The target is an ApeI dehydratase-like domain-containing protein from Alteromonadaceae, possibly represented here by a single domain, and the binder is a nanobody (VHH). All structures and effects below are computed by a structural model, so they are plausible but unmeasured.

Target sequence: MTDIHALKALFNAQEGPDITAIKMDEASAEITLKVSEDLAWFDGHFPDHKVLPGVVQIDWAGKLAKALFISDSRFHQLTNIKFKTMVMPGAQMQLTLNHNADKGSVSFHFSNETDSFSTGSFKFSAS

Starting design: QLQLVETGGGLVKPGGSLRLSCVVSGFTPKYYVDAWVRQAPGKELEWVSSIYPSYGFTYYEDSVKGRFTISTDNAKNTLYLQMSSLKPEDTAVYYCARGVGGGFDSVGAFDHWGQGTQVTVSS

Residues are numbered sequentially along each chain, not by an antibody scheme. In the binder's CDR1, F27 rests on target H45 and F46, P29 meets F46, and K30 lies against W41 while forming a salt bridge with E15. Binder Y31 sits against target W41, V55 and D59 and hydrogen-bonds to D59 and K63.

CDR2 presents aromatic rings: Y52 faces target I58, while Y55, F57 and Y59 line the target strand from F75 to L78. In CDR3, V100 nestles against target P47, P53 and V55, and F104 covers target L78 and I81. Each variant is ranked against the reference, the best design so far, which is initially this one.

## Trial 1: Y52F

Y52F, in CDR2, is computed to be unfavorable. The tyrosine leans on target I58, and without its hydroxyl the model cannot place the binder reliably. Phenylalanine should suit isoleucine equally well, so this contact does not explain the result. Y52 stays.

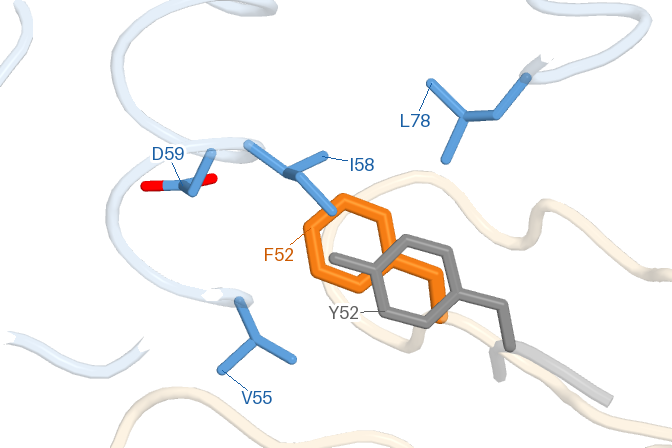
Y52F beside target V55, I58, D59 and L78, with the old side chain gray, the new one orange and target residues blue. In every panel, a dashed line is a polar contact in that particular model; a bond that most other predictions lack is treated as absent in the text.

## Trial 2: G101F

The predicted effect of G101F, in CDR3, is strongly negative. The glycine only grazes target G54, V55 and F83, and the variant has no dependable pose. Such light contact need not mean spare room: the loop may run too close to the target to fit a ring.

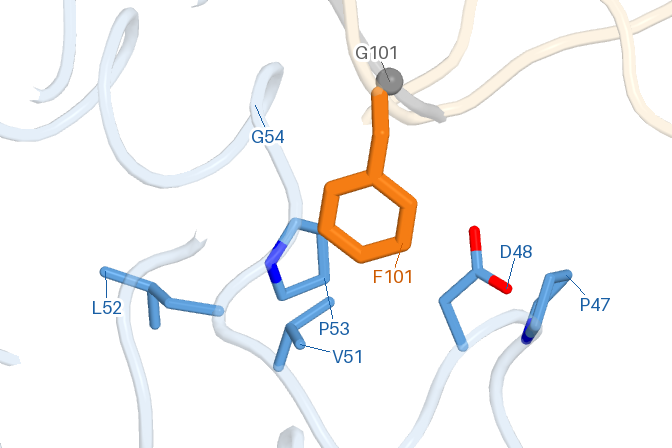
G101F laid onto the reference pose, near target P47, V51, P53 and G54.

## Trial 3: G102P

G102P, one position further along CDR3, is computed to be unfavorable. G102 skims target G54, V55, I58, I81 and F83; with proline, the binder's placement is uncertain. Proline adds bulk and restricts the backbone, and either could disturb the loop.

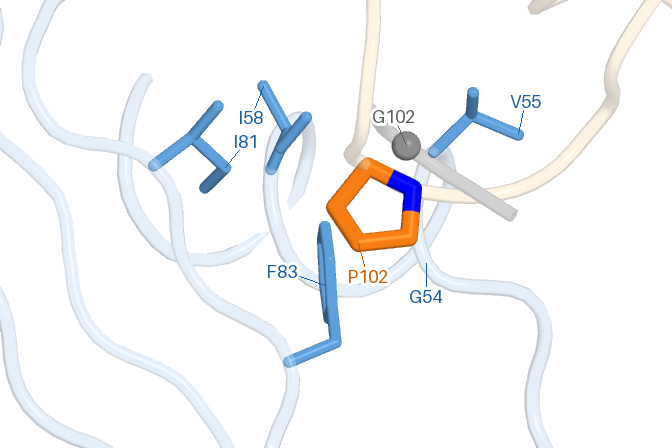
G102P laid onto the reference pose, among target G54, V55, I58, I81 and F83.

## Trial 4: V100Q

For V100Q the predicted effect is strongly negative. This CDR3 valine fits against target P47, P53 and V55, while its backbone hydrogen-bonds to that of G54 and V55. No reliable complex emerges with glutamine, whose longer, polar side chain probably suits this nonpolar patch poorly.

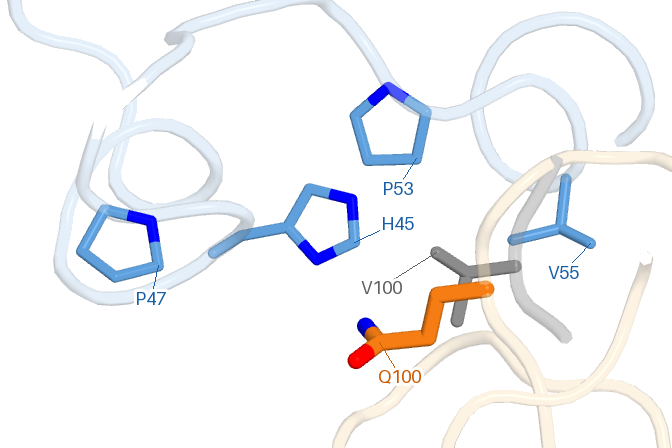
V100Q with target H45, P47, P53 and V55.

## Trial 5: Y59F

Y59F, in CDR2, is computed to be strongly unfavorable. Y59 lies along target Q77 and hydrogen-bonds to the backbone of L78. Phenylalanine keeps the ring, yet the pose becomes uncertain, suggesting that the hydroxyl helps fix CDR2 to the strand.

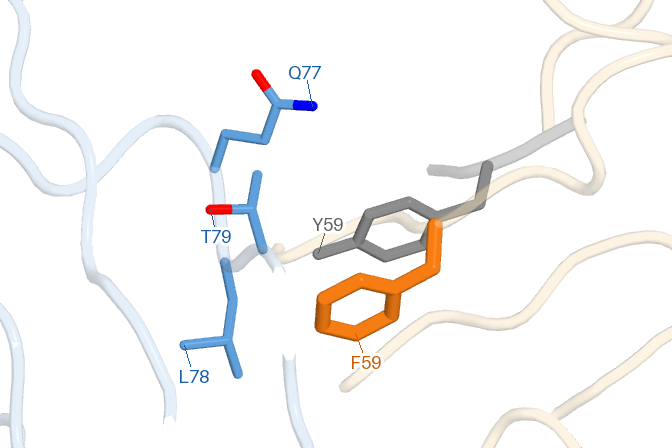
Y59F beside target Q77, L78 and T79.

## Trial 6: G101D

G101D has a strongly negative predicted effect. Glycine's faint contacts with target G54, V55 and F83 give way to a binder that cannot be placed with confidence. Burying a charge may be costly, but since phenylalanine also fares badly, a need for glycine's small size or flexibility is the simpler inference.

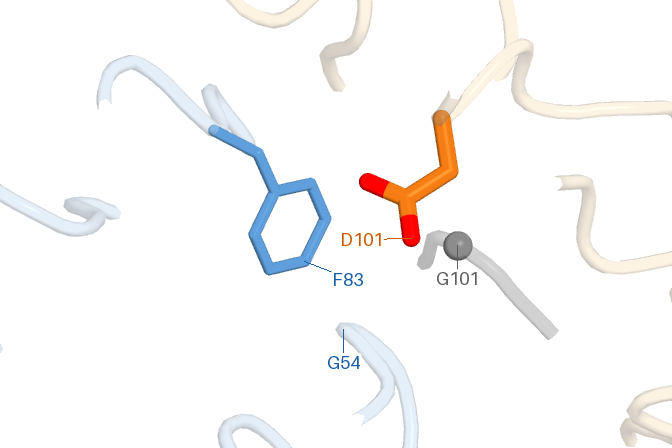
G101D near target G54 and F83.

## Trial 7: P29L

In CDR1, P29L is computed to be strongly unfavorable. Proline rests against target F46, whereas the leucine variant lacks a trustworthy pose. Both residues are nonpolar, so proline's compact shape or its restraint on the loop may be what matters. The starting design remains the reference.

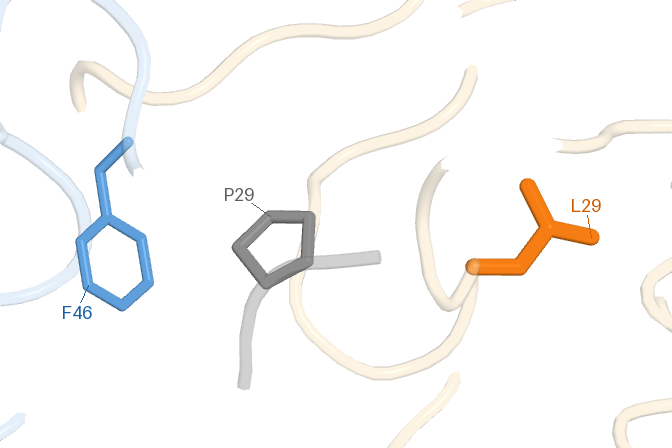
P29L laid onto the reference pose, next to target F46.

## Trial 8: Y31L

The predicted effect of Y31L, in CDR1, is strongly positive. Leucine gives up the hydrogen bonds to target D59 and K63, keeps contact with W41, V55 and D59, and also reaches V56. Elsewhere, binder Y55 gains a hydrogen bond to target D59, and binder V100 meets target H45.

A better nonpolar fit against the helix seems to outweigh the lost bonds, perhaps helped by D59 finding another partner. This variant becomes the reference.

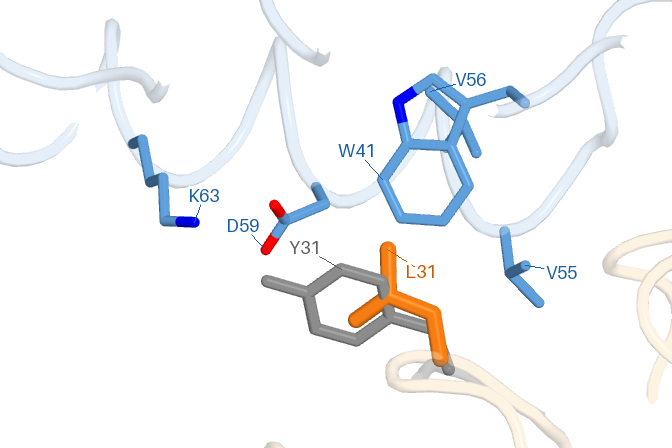
Y31L among target W41, V55, V56, D59 and K63.

## Trial 9: L31V

L31V is computed to be strongly unfavorable. Valine still touches target W41, V55 and D59 but loses V56. Nonpolar character alone appears insufficient, with the shorter side chain leaving part of the site unfilled.

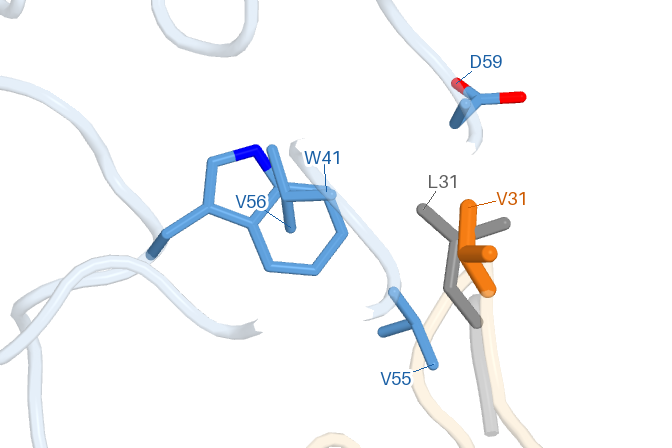
L31V with target W41, V55, V56 and D59.

## Trial 10: Y55I

For Y55I, in CDR2, the predicted effect is strongly negative. In the reference, Y55 lies against target F75 and hydrogen-bonds to D59, spanning strand and helix. Isoleucine offers neither ring nor hydroxyl, which may be why the model finds no convincing placement.

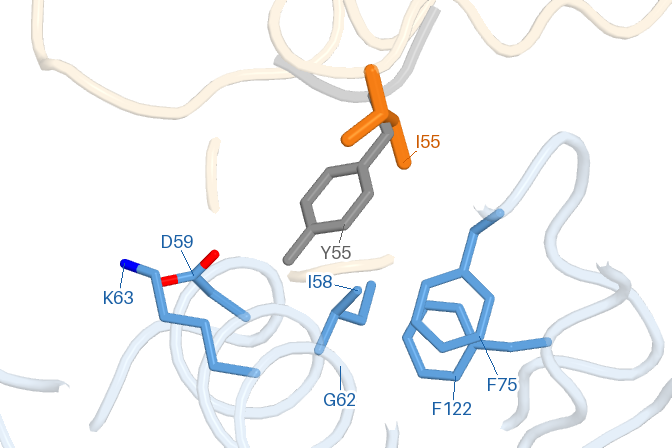
Y55I laid onto the reference pose, near target I58, D59, K63, F75 and F122.

## Trial 11: F57Y

F57Y, also in CDR2, is computed to be unfavorable. The ring stays on target F75, H76, Q77 and L78 but loses F122. Binder Y52 gains contact with target L78 while losing a hydrogen bond to the V55 backbone, and binder F104 loses target L78. The added hydroxyl seems to unsettle the surrounding packing, and F57 stays.

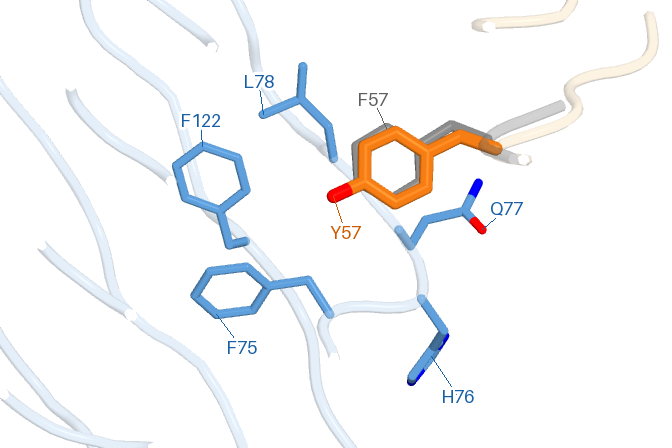
F57Y against target F75, H76, Q77, L78 and F122.

## Trial 12: D111E

The predicted effect of D111E, in CDR3, is essentially neutral. Aspartate just brushes target F46, and the longer glutamate makes fuller contact with the same charge. That brings no clear benefit, so the reference keeps D111.

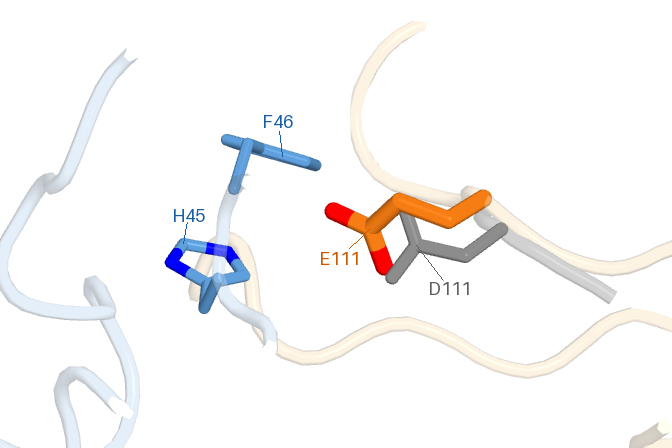
D111E near target H45 and F46.

## Trial 13: G102L

G102L is computed to be strongly unfavorable. Instead of settling by target G54, V55, I58, I81 and F83, where glycine sits, leucine contacts V51 and M86. Binder V33 now meets target V55, and binder G101 forms a backbone hydrogen bond with target G54.

However, binder V100 loses both its packing and its backbone bond with target V55, and binder Y59 stops resting on target Q77. The bulk apparently forces a rearrangement at the expense of existing anchors.

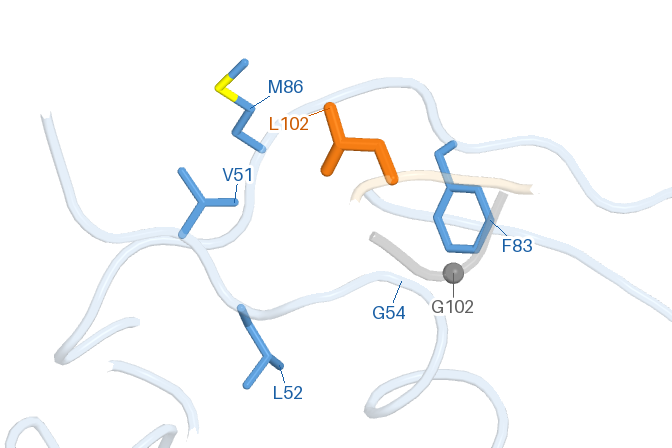
G102L with the old binder laid onto the new pose, near target V51, L52, G54, F83 and M86.

## Trial 14: L31I

L31I has a strongly negative predicted effect. Like valine, isoleucine retains target W41, V55 and D59 but misses V56. It matches leucine in size, so shape is the likely cause: valine and isoleucine branch next to the backbone, while leucine branches further out. L31 is kept.

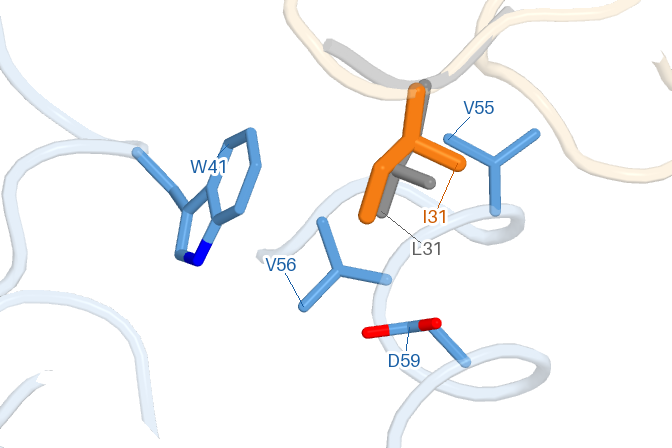
L31I with target W41, V55, V56 and D59.

## Trial 15: G101L

G101L is computed to be strongly unfavorable. With leucine where glycine passes target G54, V55 and F83, the complex is no longer reliably modelled. Aromatic, acidic and aliphatic replacements now agree, pointing to a need for minimal bulk or a backbone shape that glycine permits.

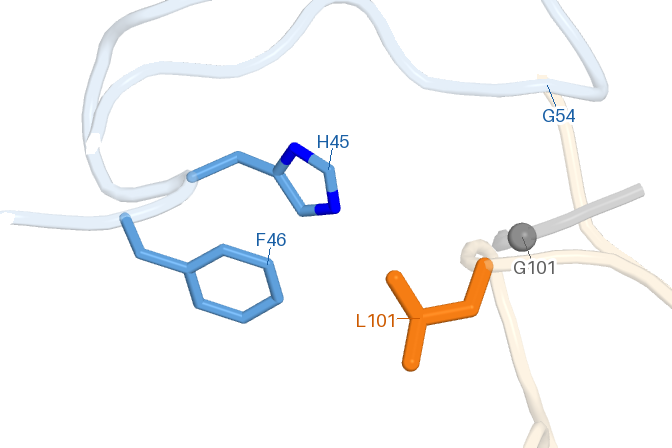
G101L laid onto the reference pose, near target H45, F46 and G54.

## Trial 16: Y52F

On the reference carrying L31, the predicted effect of Y52F is positive. The hydrogen bond that Y52 makes here to the target V55 backbone disappears, and F52 rests against both V55 and I58. Binder F104 also gains contact with target I58.

The same edit is unfavorable in trial 1, where the sequence differs only at binder position 31. Both positions border target V55, so leucine may let the plain ring settle into a nonpolar fit unavailable alongside Y31. Y52F joins Y31L in the reference.

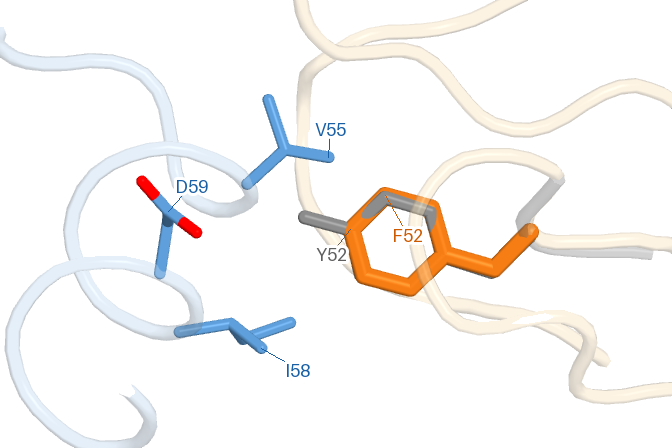
Y52F beside target V55, I58 and D59.

## Trial 17: F57Y

With F52 in place, F57Y is computed to be strongly unfavorable. F57 spans target F75 through L78 and F122, and this time the tyrosine variant has no credible pose. Both backgrounds suggest a site ill suited to a hydroxyl, though the contacts do not explain the larger penalty here.

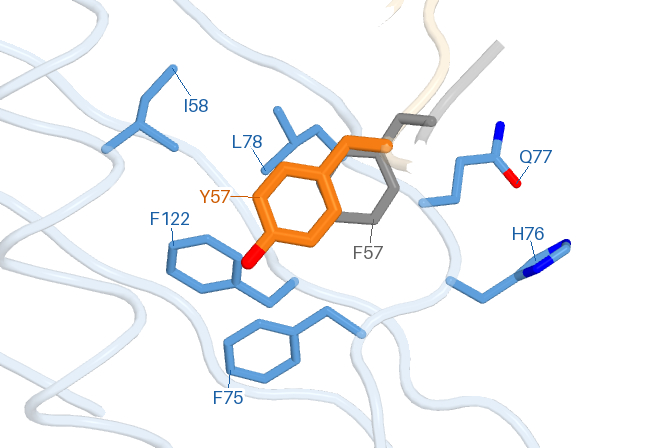
F57Y among target I58, F75, H76, Q77, L78 and F122.

## Trial 18: K30S

K30S, in CDR1, is computed to be favorable. Lysine's salt bridge to target E15 and its packing against E15 and W41 give way to a serine hydrogen bond with E15. Binder P29 now reaches target W41, and binder F27 recovers the contacts with target H45 and F46 seen in the starting design. The smaller residue may let the loop sit closer while keeping a polar link. The edit is carried forward.

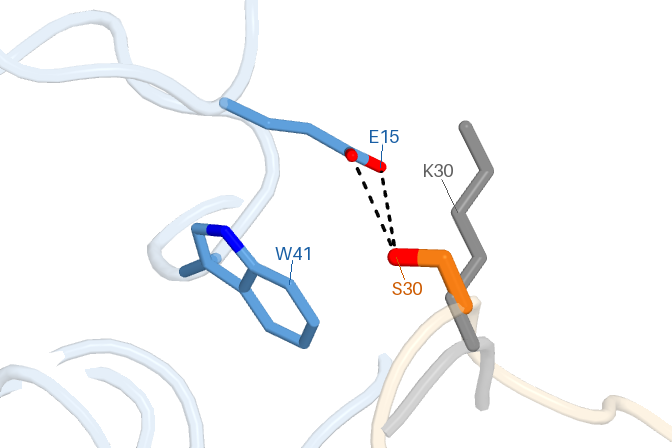
K30S with target E15 and W41.

## The final design

The best design of the series carries K30S, Y31L and Y52F. It ranks far above the start, and its interface is predicted with confidence.

Final sequence: QLQLVETGGGLVKPGGSLRLSCVVSGFTPSLYVDAWVRQAPGKELEWVSSIFPSYGFTYYEDSVKGRFTISTDNAKNTLYLQMSSLKPEDTAVYYCARGVGGGFDSVGAFDHWGQGTQVTVSS

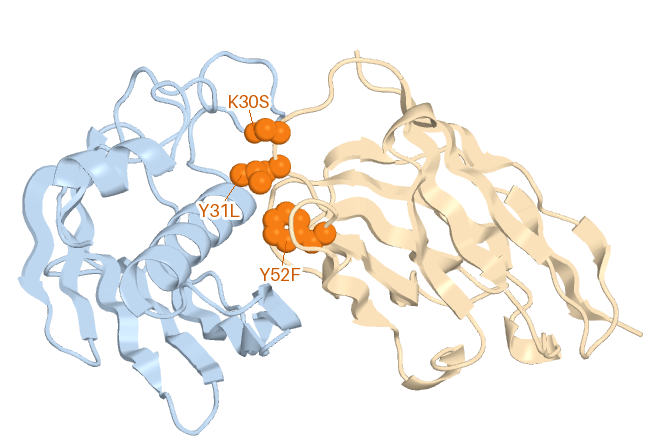
The whole final complex, with the target pale blue, the binder pale orange and the side chains that differ from the start as orange spheres.

## What this target wants from a binder

Around target W41 and the helix bearing V55, V56 and I58, the predictions favor precisely shaped nonpolar side chains. Binder position 31 does best with leucine rather than tyrosine, valine or isoleucine, and phenylalanine is preferred at 52 only once that leucine is present. Nearby, they favor proline over leucine at 29, and a small hydrogen-bonding serine at 30 facing target E15, with binder F27 covering target H45 and F46.

Along the target strand, they favor aromatic rings, with hydroxyls where a partner is available. Binder Y55 bonds to target D59 and binder Y59 to target Q77 and the L78 backbone, while position 57 does better as phenylalanine.

In CDR3, they favor a compact, nonpolar V100, its backbone bonded to target G54 and V55, followed by glycines at 101 and 102. Binder F104 covers target I58, L78 and I81, though no alternative is tested, and position 111 accepts either acidic residue. The predictions argue against adding side chains at those glycines, putting glutamine at 100 or isoleucine at 55, and removing the hydroxyl at 59.